The starting design was an 84-residue helical minibinder modelled against a STAS domain-containing protein from an unclassified Streptomyces.

Target sequence: MASPSSSYGDQAPDRHGSGPACDSRLAVTVTTGESGRSRVVVVGEIDLEEAPAFRVALDSALGAATGLDLDLTRVSFCDCSCLRVLMEIHFAALASGRTVAVSAASRCVWRLLDLTGTGEMLTAAGSGPLAGAGEGGL

Starting binder: GKAEDIKLIRRLFKFMVEEYGESDFDDDALEEIFEKFEELLKKISEDDIDDDELEEIKELIKEYFQKKYGDKKKELYKKAAKNN

Backbone model:
Amino acid sequence: MASPSSSYGDQAPDRHGSGPACDSRLAVTVTTGESGRSRVVVVGEIDLEEAPAFRVALDSALGAATGLDLDLTRVSFCDCSCLRVLMEIHFAALASGRTVAVSAASRCVWRLLDLTGTGEMLTAAGSGPLAGAGEGGL
Amino acid sequence: GKAEDIKLIRRLFKFMVEEYGESDFDDDALEEIFEKFEELLKKISEDDIDDDELEEIKELIKEYFQKKYGDKKKELYKKAAKNN
Repeated sequence: MASPSSSYGDQAPDRHGSGPACDSRLAVTVTTGESGRSRVVVVGEIDLEEAPAFRVALDSALGAATGLDLDLTRVSFCDCSCLRVLMEIHFAALASGRTVAVSAASRCVWRLLDLTGTGEMLTAAGSGPLAGAGEGGL
Repeated sequence: GKAEDIKLIRRLFKFMVEEYGESDFDDDALEEIFEKFEELLKKISEDDIDDDELEEIKELIKEYFQKKYGDKKKELYKKAAKNN
């Protein structure tokens, strides 16, 4: 008489895309360091479509750590949606007494940060060498 | 180079307009920045911008972000001081 209410196959949504998403353009890897800070390695492209996933990954990493060090050297494309996420996570961390710093970045990321003048804020906790990196002469 | 900067500037302007329209703050200084920004963007579209004007628009972009995020930074410092 007991019905196996786990007769899951009747209405279960099947995932028919057995391969990865065809445009897995963003990968985020989090490694917690000895100090309690996490290193976050970001690979790929961050545009309007990827920005929500990027923000969720950073929120999750920040919640588990005393701070984040972002390695953006493998970010091949970023736009203003990426910048918005970076600034939002920076202030979310500051509000909770934590720090988020960009410890290294690709050329496209640096160009965006330099043009907007946000690099000082985003690198202040992490590295002195990066603080001067945007001073290109003419 | 200059061409890459101009493309990024156009994207940043669109972003700034969207951010400003969603903001609760009304700031005469930001409105003046946007008015100057629109003037300079028109010169870019007419291929009538010189290097000094291009640097001026870059400084306006920096001023916008410093003002936008400086206010947020100031509010967070007030909270930090209160908690200390």

The binder lay with its first and third helices across a mostly helical, hydrophobic patch of the target. On helix 1, L8, L12 and F15 packed against a stretch including the target's C80, L112 and L115, flanked by salt bridges from E4 and D5 to the target's R111 and from E19 and E22 to its R84. Helix 3 ran from the target's L115 and T116, past M87, to F91, L94 and A95. All structures and outcomes here were computed, not measured.

Each trial added mutations to the template, meaning the best binder so far.

## Trial 1: R11Q+K73A

The binder's R11 grazed the target's F77 and C80, while K73 lay against F91. Predicted binding was essentially unchanged, and the template stayed. Q11 remained marginal, A73 still reached F91, and the binder's E22 lost its salt bridge to R84. Neither long basic side chain seemed essential.

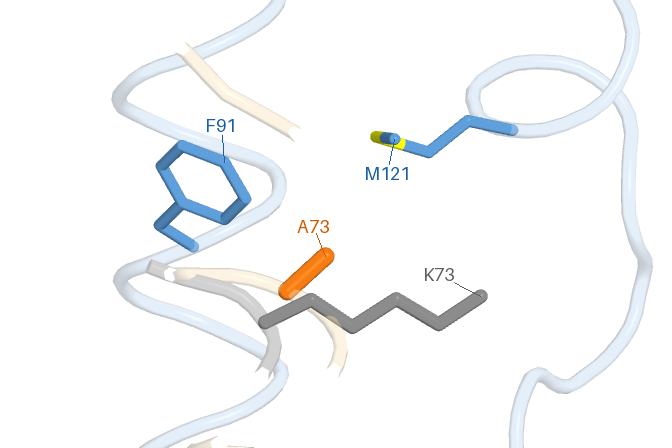
K73A beside the target's F91 and M121, with the old side chain gray, the new one orange and target residues blue. Each close-up shows one of several predicted models, with close polar atoms joined by dashes; the discussion ignores those that don't recur across predictions.

## Trial 2: G1S+Y69M

G1 only brushed the target's R111, whereas Y69 packed against M87, F91 and M121. Predicted affinity rose, and this became the template. M69 kept those partners and added T118, and the binder's F65 now reached M87. Flexible methionine may have fitted this hydrophobic spot better than a rigid ring, though a contribution from S1, still marginal, could not be excluded.

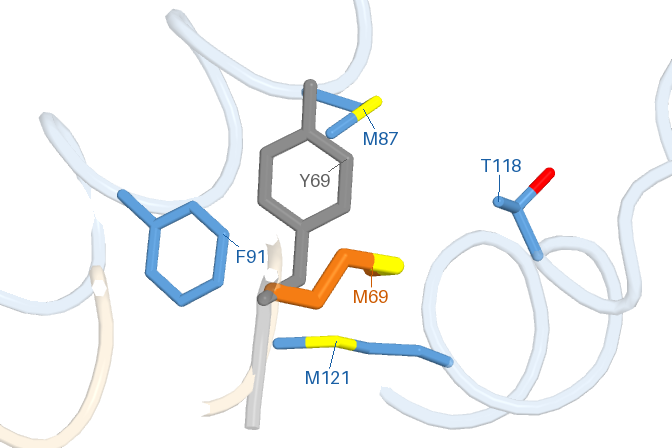
Y69M among the target's M87, F91, T118 and M121.

## Trial 3: F15I+E19N

F15 rested on the target's C80 and R84, and E19 formed a salt bridge with that arginine. The variant was a far poorer predicted binder and was dropped. I15 retained only C80, and N19 hardly reached R84. Both mutations loosened the hold on R84, by removing an aromatic face and a charge, and this pair could not show which mattered more.

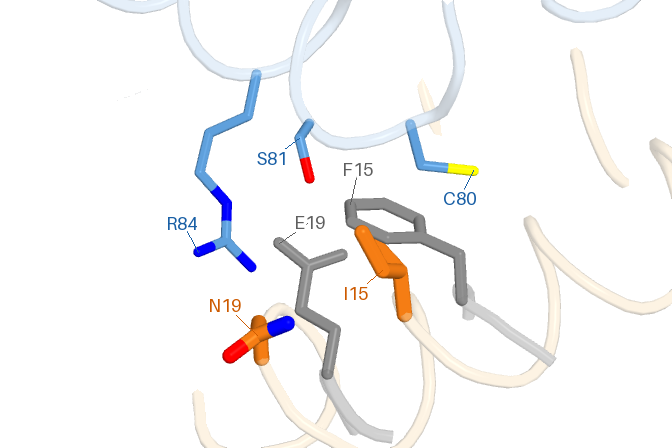
F15I+E19N near the target's C80, S81 and R84.

## Trial 4: E4D+F65A

E4 packed and paired its charge with the target's R111, while F65 sat among L83, M87, T116 and T118. Predicted binding fell sharply, so the template was retained. The variant could not be placed on the target with confidence. Alanine would leave a cavity in the middle of the interface, which seemed a likelier cause than shortening an acid at the edge.

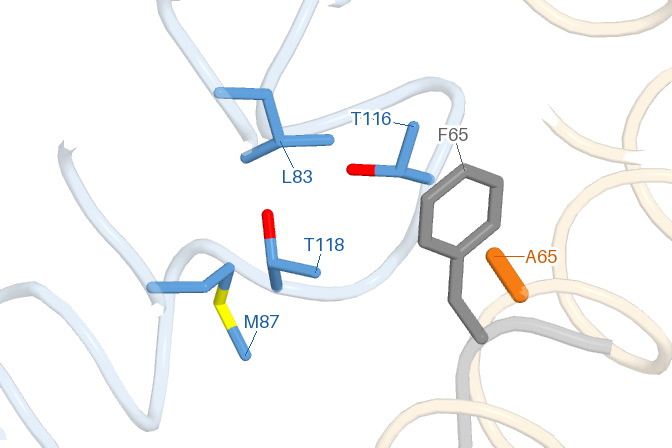
F65A with the target's L83, M87, T116 and T118.

## Trial 5: F65M+K72Y

These mutations replaced the central F65 and also K72, which leaned on the target's F91. By the model, the variant was less likely to bind, and it was set aside. M65 held M87, T116 and T118 but lost L83, and the binder's K62 came off L115. Y72 spread across M87, E88 and F91, apparently without making up for a less completely filled pocket.

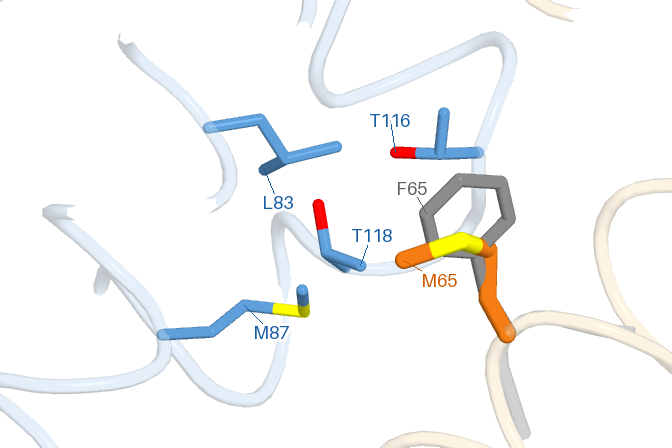
F65M with the target's L83, M87, T116 and T118.

## Trial 6: L12K+I61V

L12 nestled against the target's C80, L112, L115 and T116, and I61 also touched T116. Predicted affinity fell steeply, and neither mutation was kept. No reliable binding pose emerged. Burying a lysine charge among these mostly nonpolar neighbours was the probable problem, although the smaller valine may have added to it.

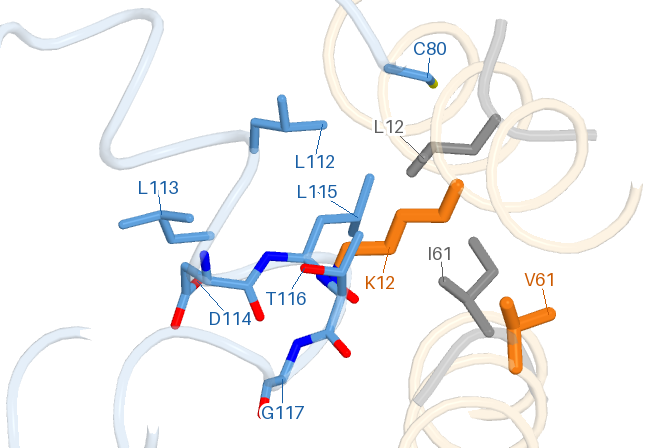
L12K+I61V laid onto the template's pose, near the target's C80, L112, L115 and T116.

## Trial 7: F15Y+F65L

Two phenylalanines changed together: F15, on the target's C80 and R84, and F65, in the pocket between L83 and T116. The result was much less likely to bind, by the model, and was discarded. Its position on the target was uncertain, so contacts offered no explanation. Leucine may have underfilled the pocket, or the tyrosine hydroxyl may have fitted badly.

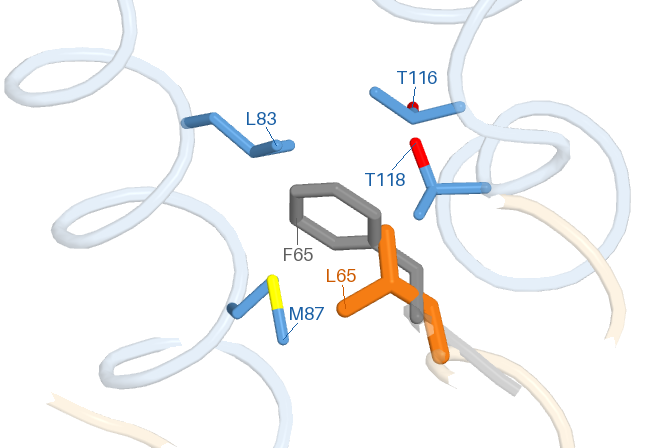
F65L with the target's L83, M87, T116 and T118.

## Trial 8: D5E+R11Y

D5 made a salt bridge to the target's R111, and in this template R11 packed on F77. Predicted binding was reduced, leaving the template in place. E5 made no consistent contact, and Y11 merely grazed C80. Keeping the negative charge did not preserve the bridge, suggesting that side-chain length mattered, but the lost F77 contact could also have contributed.

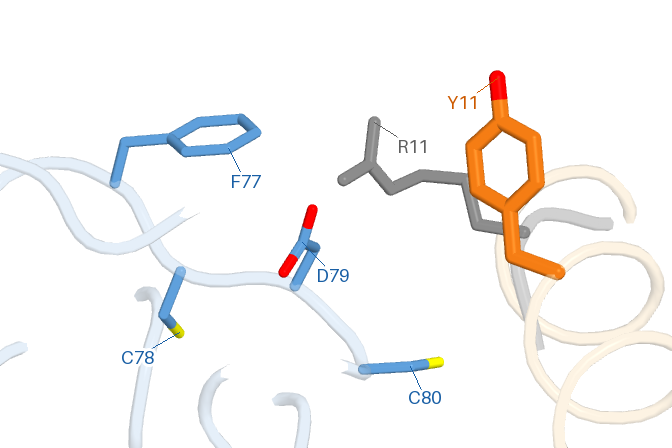
R11Y near the target's F77, C78, D79 and C80.

## Trial 9: E4Q+L12Q

E4 paired with the target's R111, and L12 occupied the hydrophobic site beside L112 and L115. Predicted affinity dropped a long way, and the pair was rejected. Q4 traded the salt bridge for a hydrogen bond. Q12 hydrogen-bonded to the backbone of C80 and still touched C80 and L112, but lost L115 and T116. As with lysine, a polar group at position 12 seemed a poor substitute for nonpolar packing.

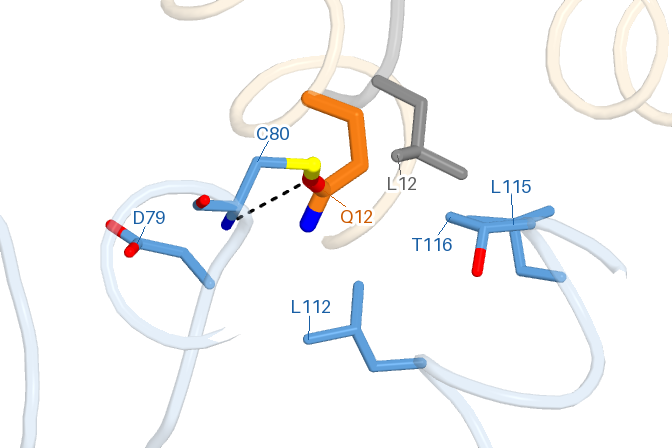
L12Q among the target's C80, L112, L115 and T116.

## Trial 10: E19L+L76V

E19 was bridged to the target's R84, and L76 packed on F91 and L94. This variant was a better predicted binder and took over as the template. V76 added A95, while L19 only skimmed R84 and M87. Elsewhere on the binder, E18 took up a bridge to R84, F15 reached L83 and M69 reached L122. The gain may have come from this closer overall seating. Since E19 proved replaceable, F15I became the stronger suspect in trial 3.

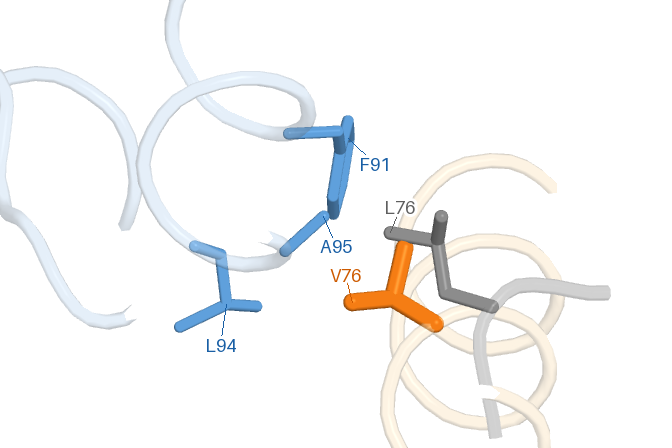
L76V against the target's F91, L94 and A95.

## Trial 11: L19M+K58Y

L19 lay just within reach of the target's R84 and M87, and K58 rested on L115. Predicted affinity fell, so neither mutation was carried forward. M19 packed on M87 and Y58 still met L115. The contacts did not explain the decline.

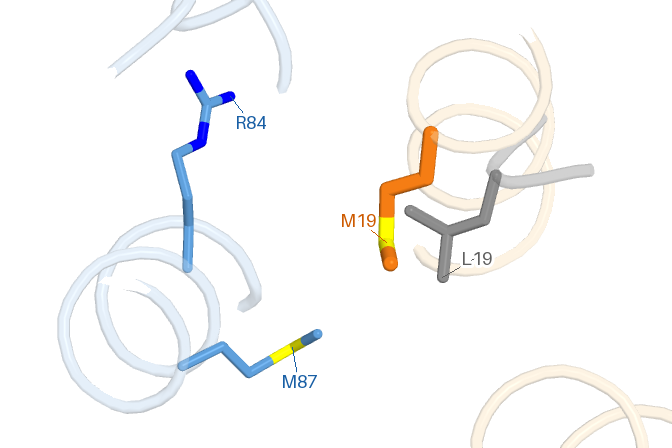
L19M beside the target's R84 and M87.

## Trial 12: K73L+Y77F

K73 now made only glancing contact with the target's F91, L94 and M121, while Y77 packed on L94. Predicted binding stayed about level, and the template stood. L73 settled on F91, but the binder's F77 had no lasting partner. The two effects may have cancelled, or both may have been minor at this rim.

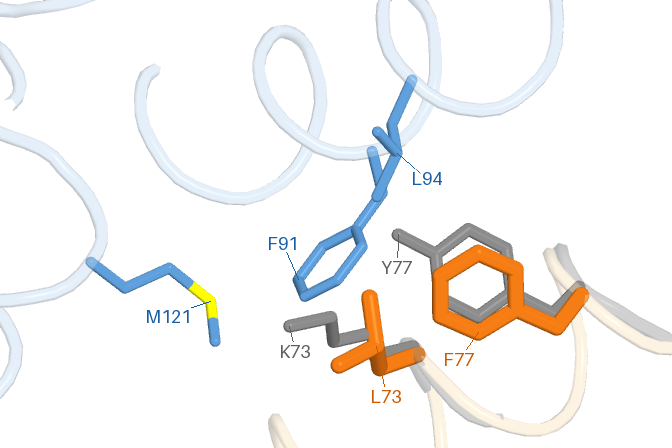
K73L+Y77F near the target's F91, L94 and M121.

## Trial 13: E18D+F65Y

E18 held the recently formed bridge to the target's R84, and F65 filled its usual pocket. Predicted binding was greatly reduced, and the variant was abandoned. D18 lost steady contact, and the binder's F15 slipped off L83. Y65 kept the same neighbours, and Q66 gained a hydrogen bond to the backbone of the target's G117. The shorter acid, the cost of burying a hydroxyl, or both could have been responsible.

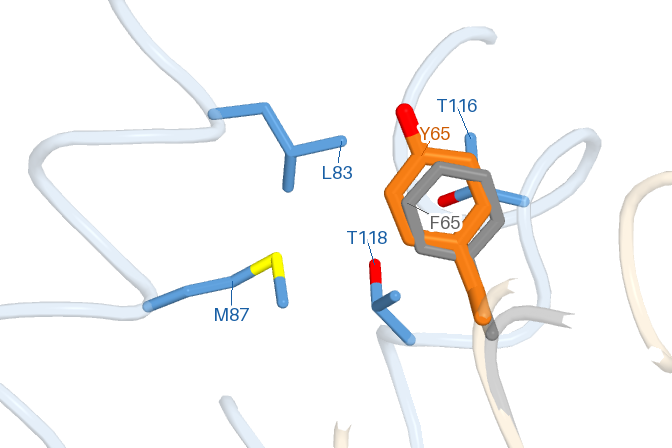
F65Y with the target's L83, M87, T116 and T118.

## Trial 14: L8M+K68H

L8 packed on the target's R111 and L115, whereas K68 had no regular partner. Predicted binding improved, making this the new template. M8 touched only L115, and H68 just brushed M87. The binder's K62 also lost G117, and M69 lost T118. With packing mostly lost, the contacts did not account for the improvement, and neither mutation could be credited alone.

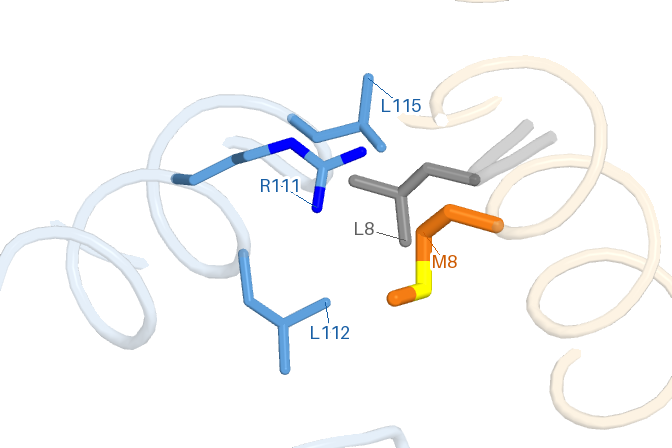
L8M near the target's R111, L112 and L115.

## Trial 15: F15L+M69F

F15 by now covered the target's C80, L83, R84 and M87, and M69 met M87, F91, M121 and L122. The variant was a poorer predicted binder and was not kept. L15 lost L83 and M87, while F69 retained its neighbours and added T118. Leucine probably lacked the ring's reach, echoing isoleucine earlier, though an aromatic at 69 may also have fitted less well.

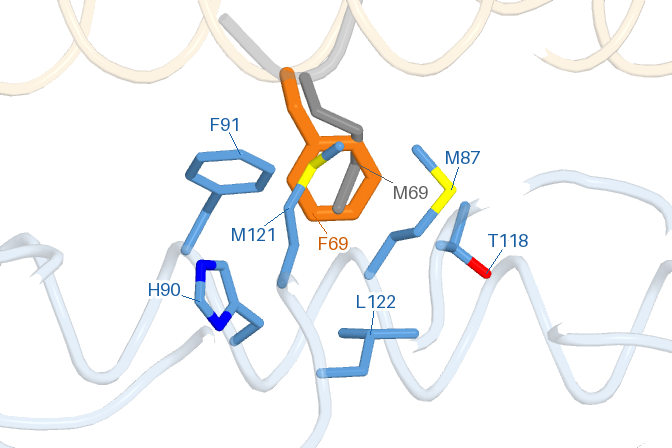
M69F among the target's M87, F91, T118, M121 and L122.

## Trial 16: A29R+K82E

Neither A29, on helix 2, nor K82, near the end of helix 3, made steady contact with the target. Predicted affinity barely moved, and the template remained. R29 and E82 also stayed clear of the interface, which probably explained why their charges mattered so little.

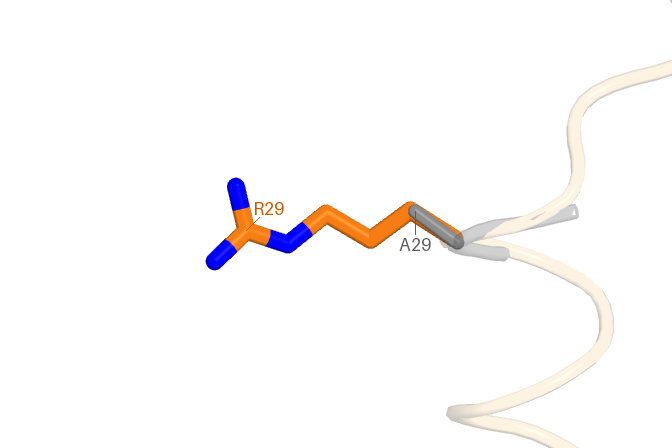
A29R, with no target residue close enough to be drawn.

## Trial 17: F65Q+K72Q

F65 still packed on the target's L83, M87, T116 and T118, with K72 against F91. By the model, the variant was far less likely to bind, and it was dropped. No dependable pose was found. Glutamine at 65 would exchange a large nonpolar ring for an amide that is costly to bury, plausibly the main loss.

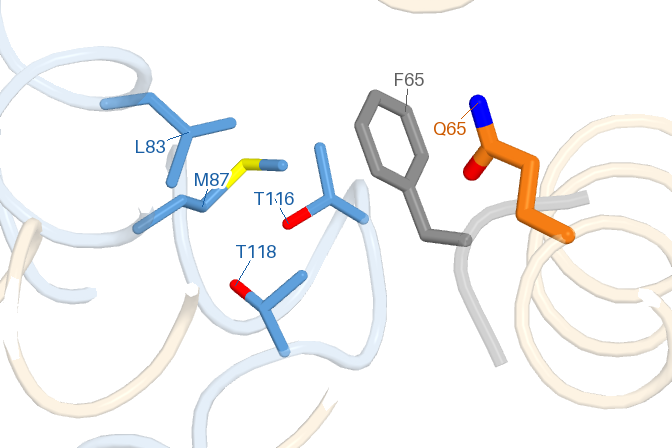
F65Q laid onto the template's pose, with the target's L83, M87, T116 and T118.

## The final design

The best design came from trial 14 and carried G1S+L8M+E19L+K68H+Y69M+L76V. It was a far better predicted binder than the start, with a confidently modelled interface.

Final binder: SKAEDIKMIRRLFKFMVELYGESDFDDDALEEIFEKFEELLKKISEDDIDDDELEEIKELIKEYFQKHMGDKKKEVYKKAAKNN

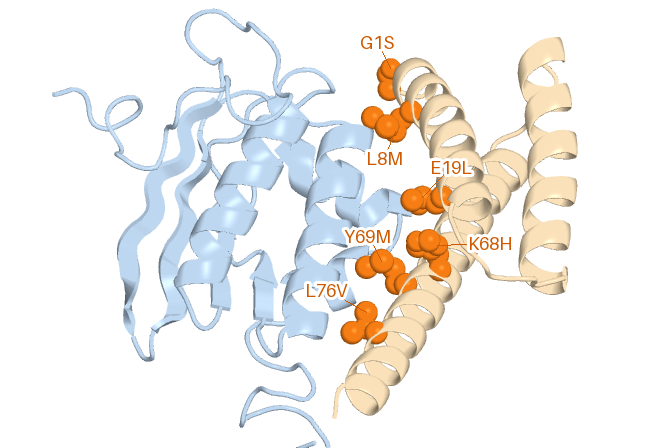
The final complex, with the target pale blue, the binder pale orange and side chains that differ from the start as orange spheres.

The predictions favored a hydrophobic core built on the binder's L12, F15 and F65. Position 12 suited a nonpolar side chain against the target's C80 and T116. Phenylalanine was preferred at 15, over C80, L83, R84 and M87, and at 65, between L83, M87, T116 and T118. Every variant altering one of these three fared worse, though each carried a second mutation.

Around that core, the favored designs had methionine at binder position 69 against the target's M87, F91, M121 and L122, valine at 76 against F91, L94 and A95, and methionine at 8 against L115. Acids met the flanking arginines, D5 pairing with the target's R111 and E18 and E22 with R84. Binder positions 29, 73 and 82 appeared tolerant. The predictions argued against burying polar or charged groups at 12 or 65, shrinking or hydroxylating either phenylalanine, and assuming that aspartate and glutamate were interchangeable at 5 or 18.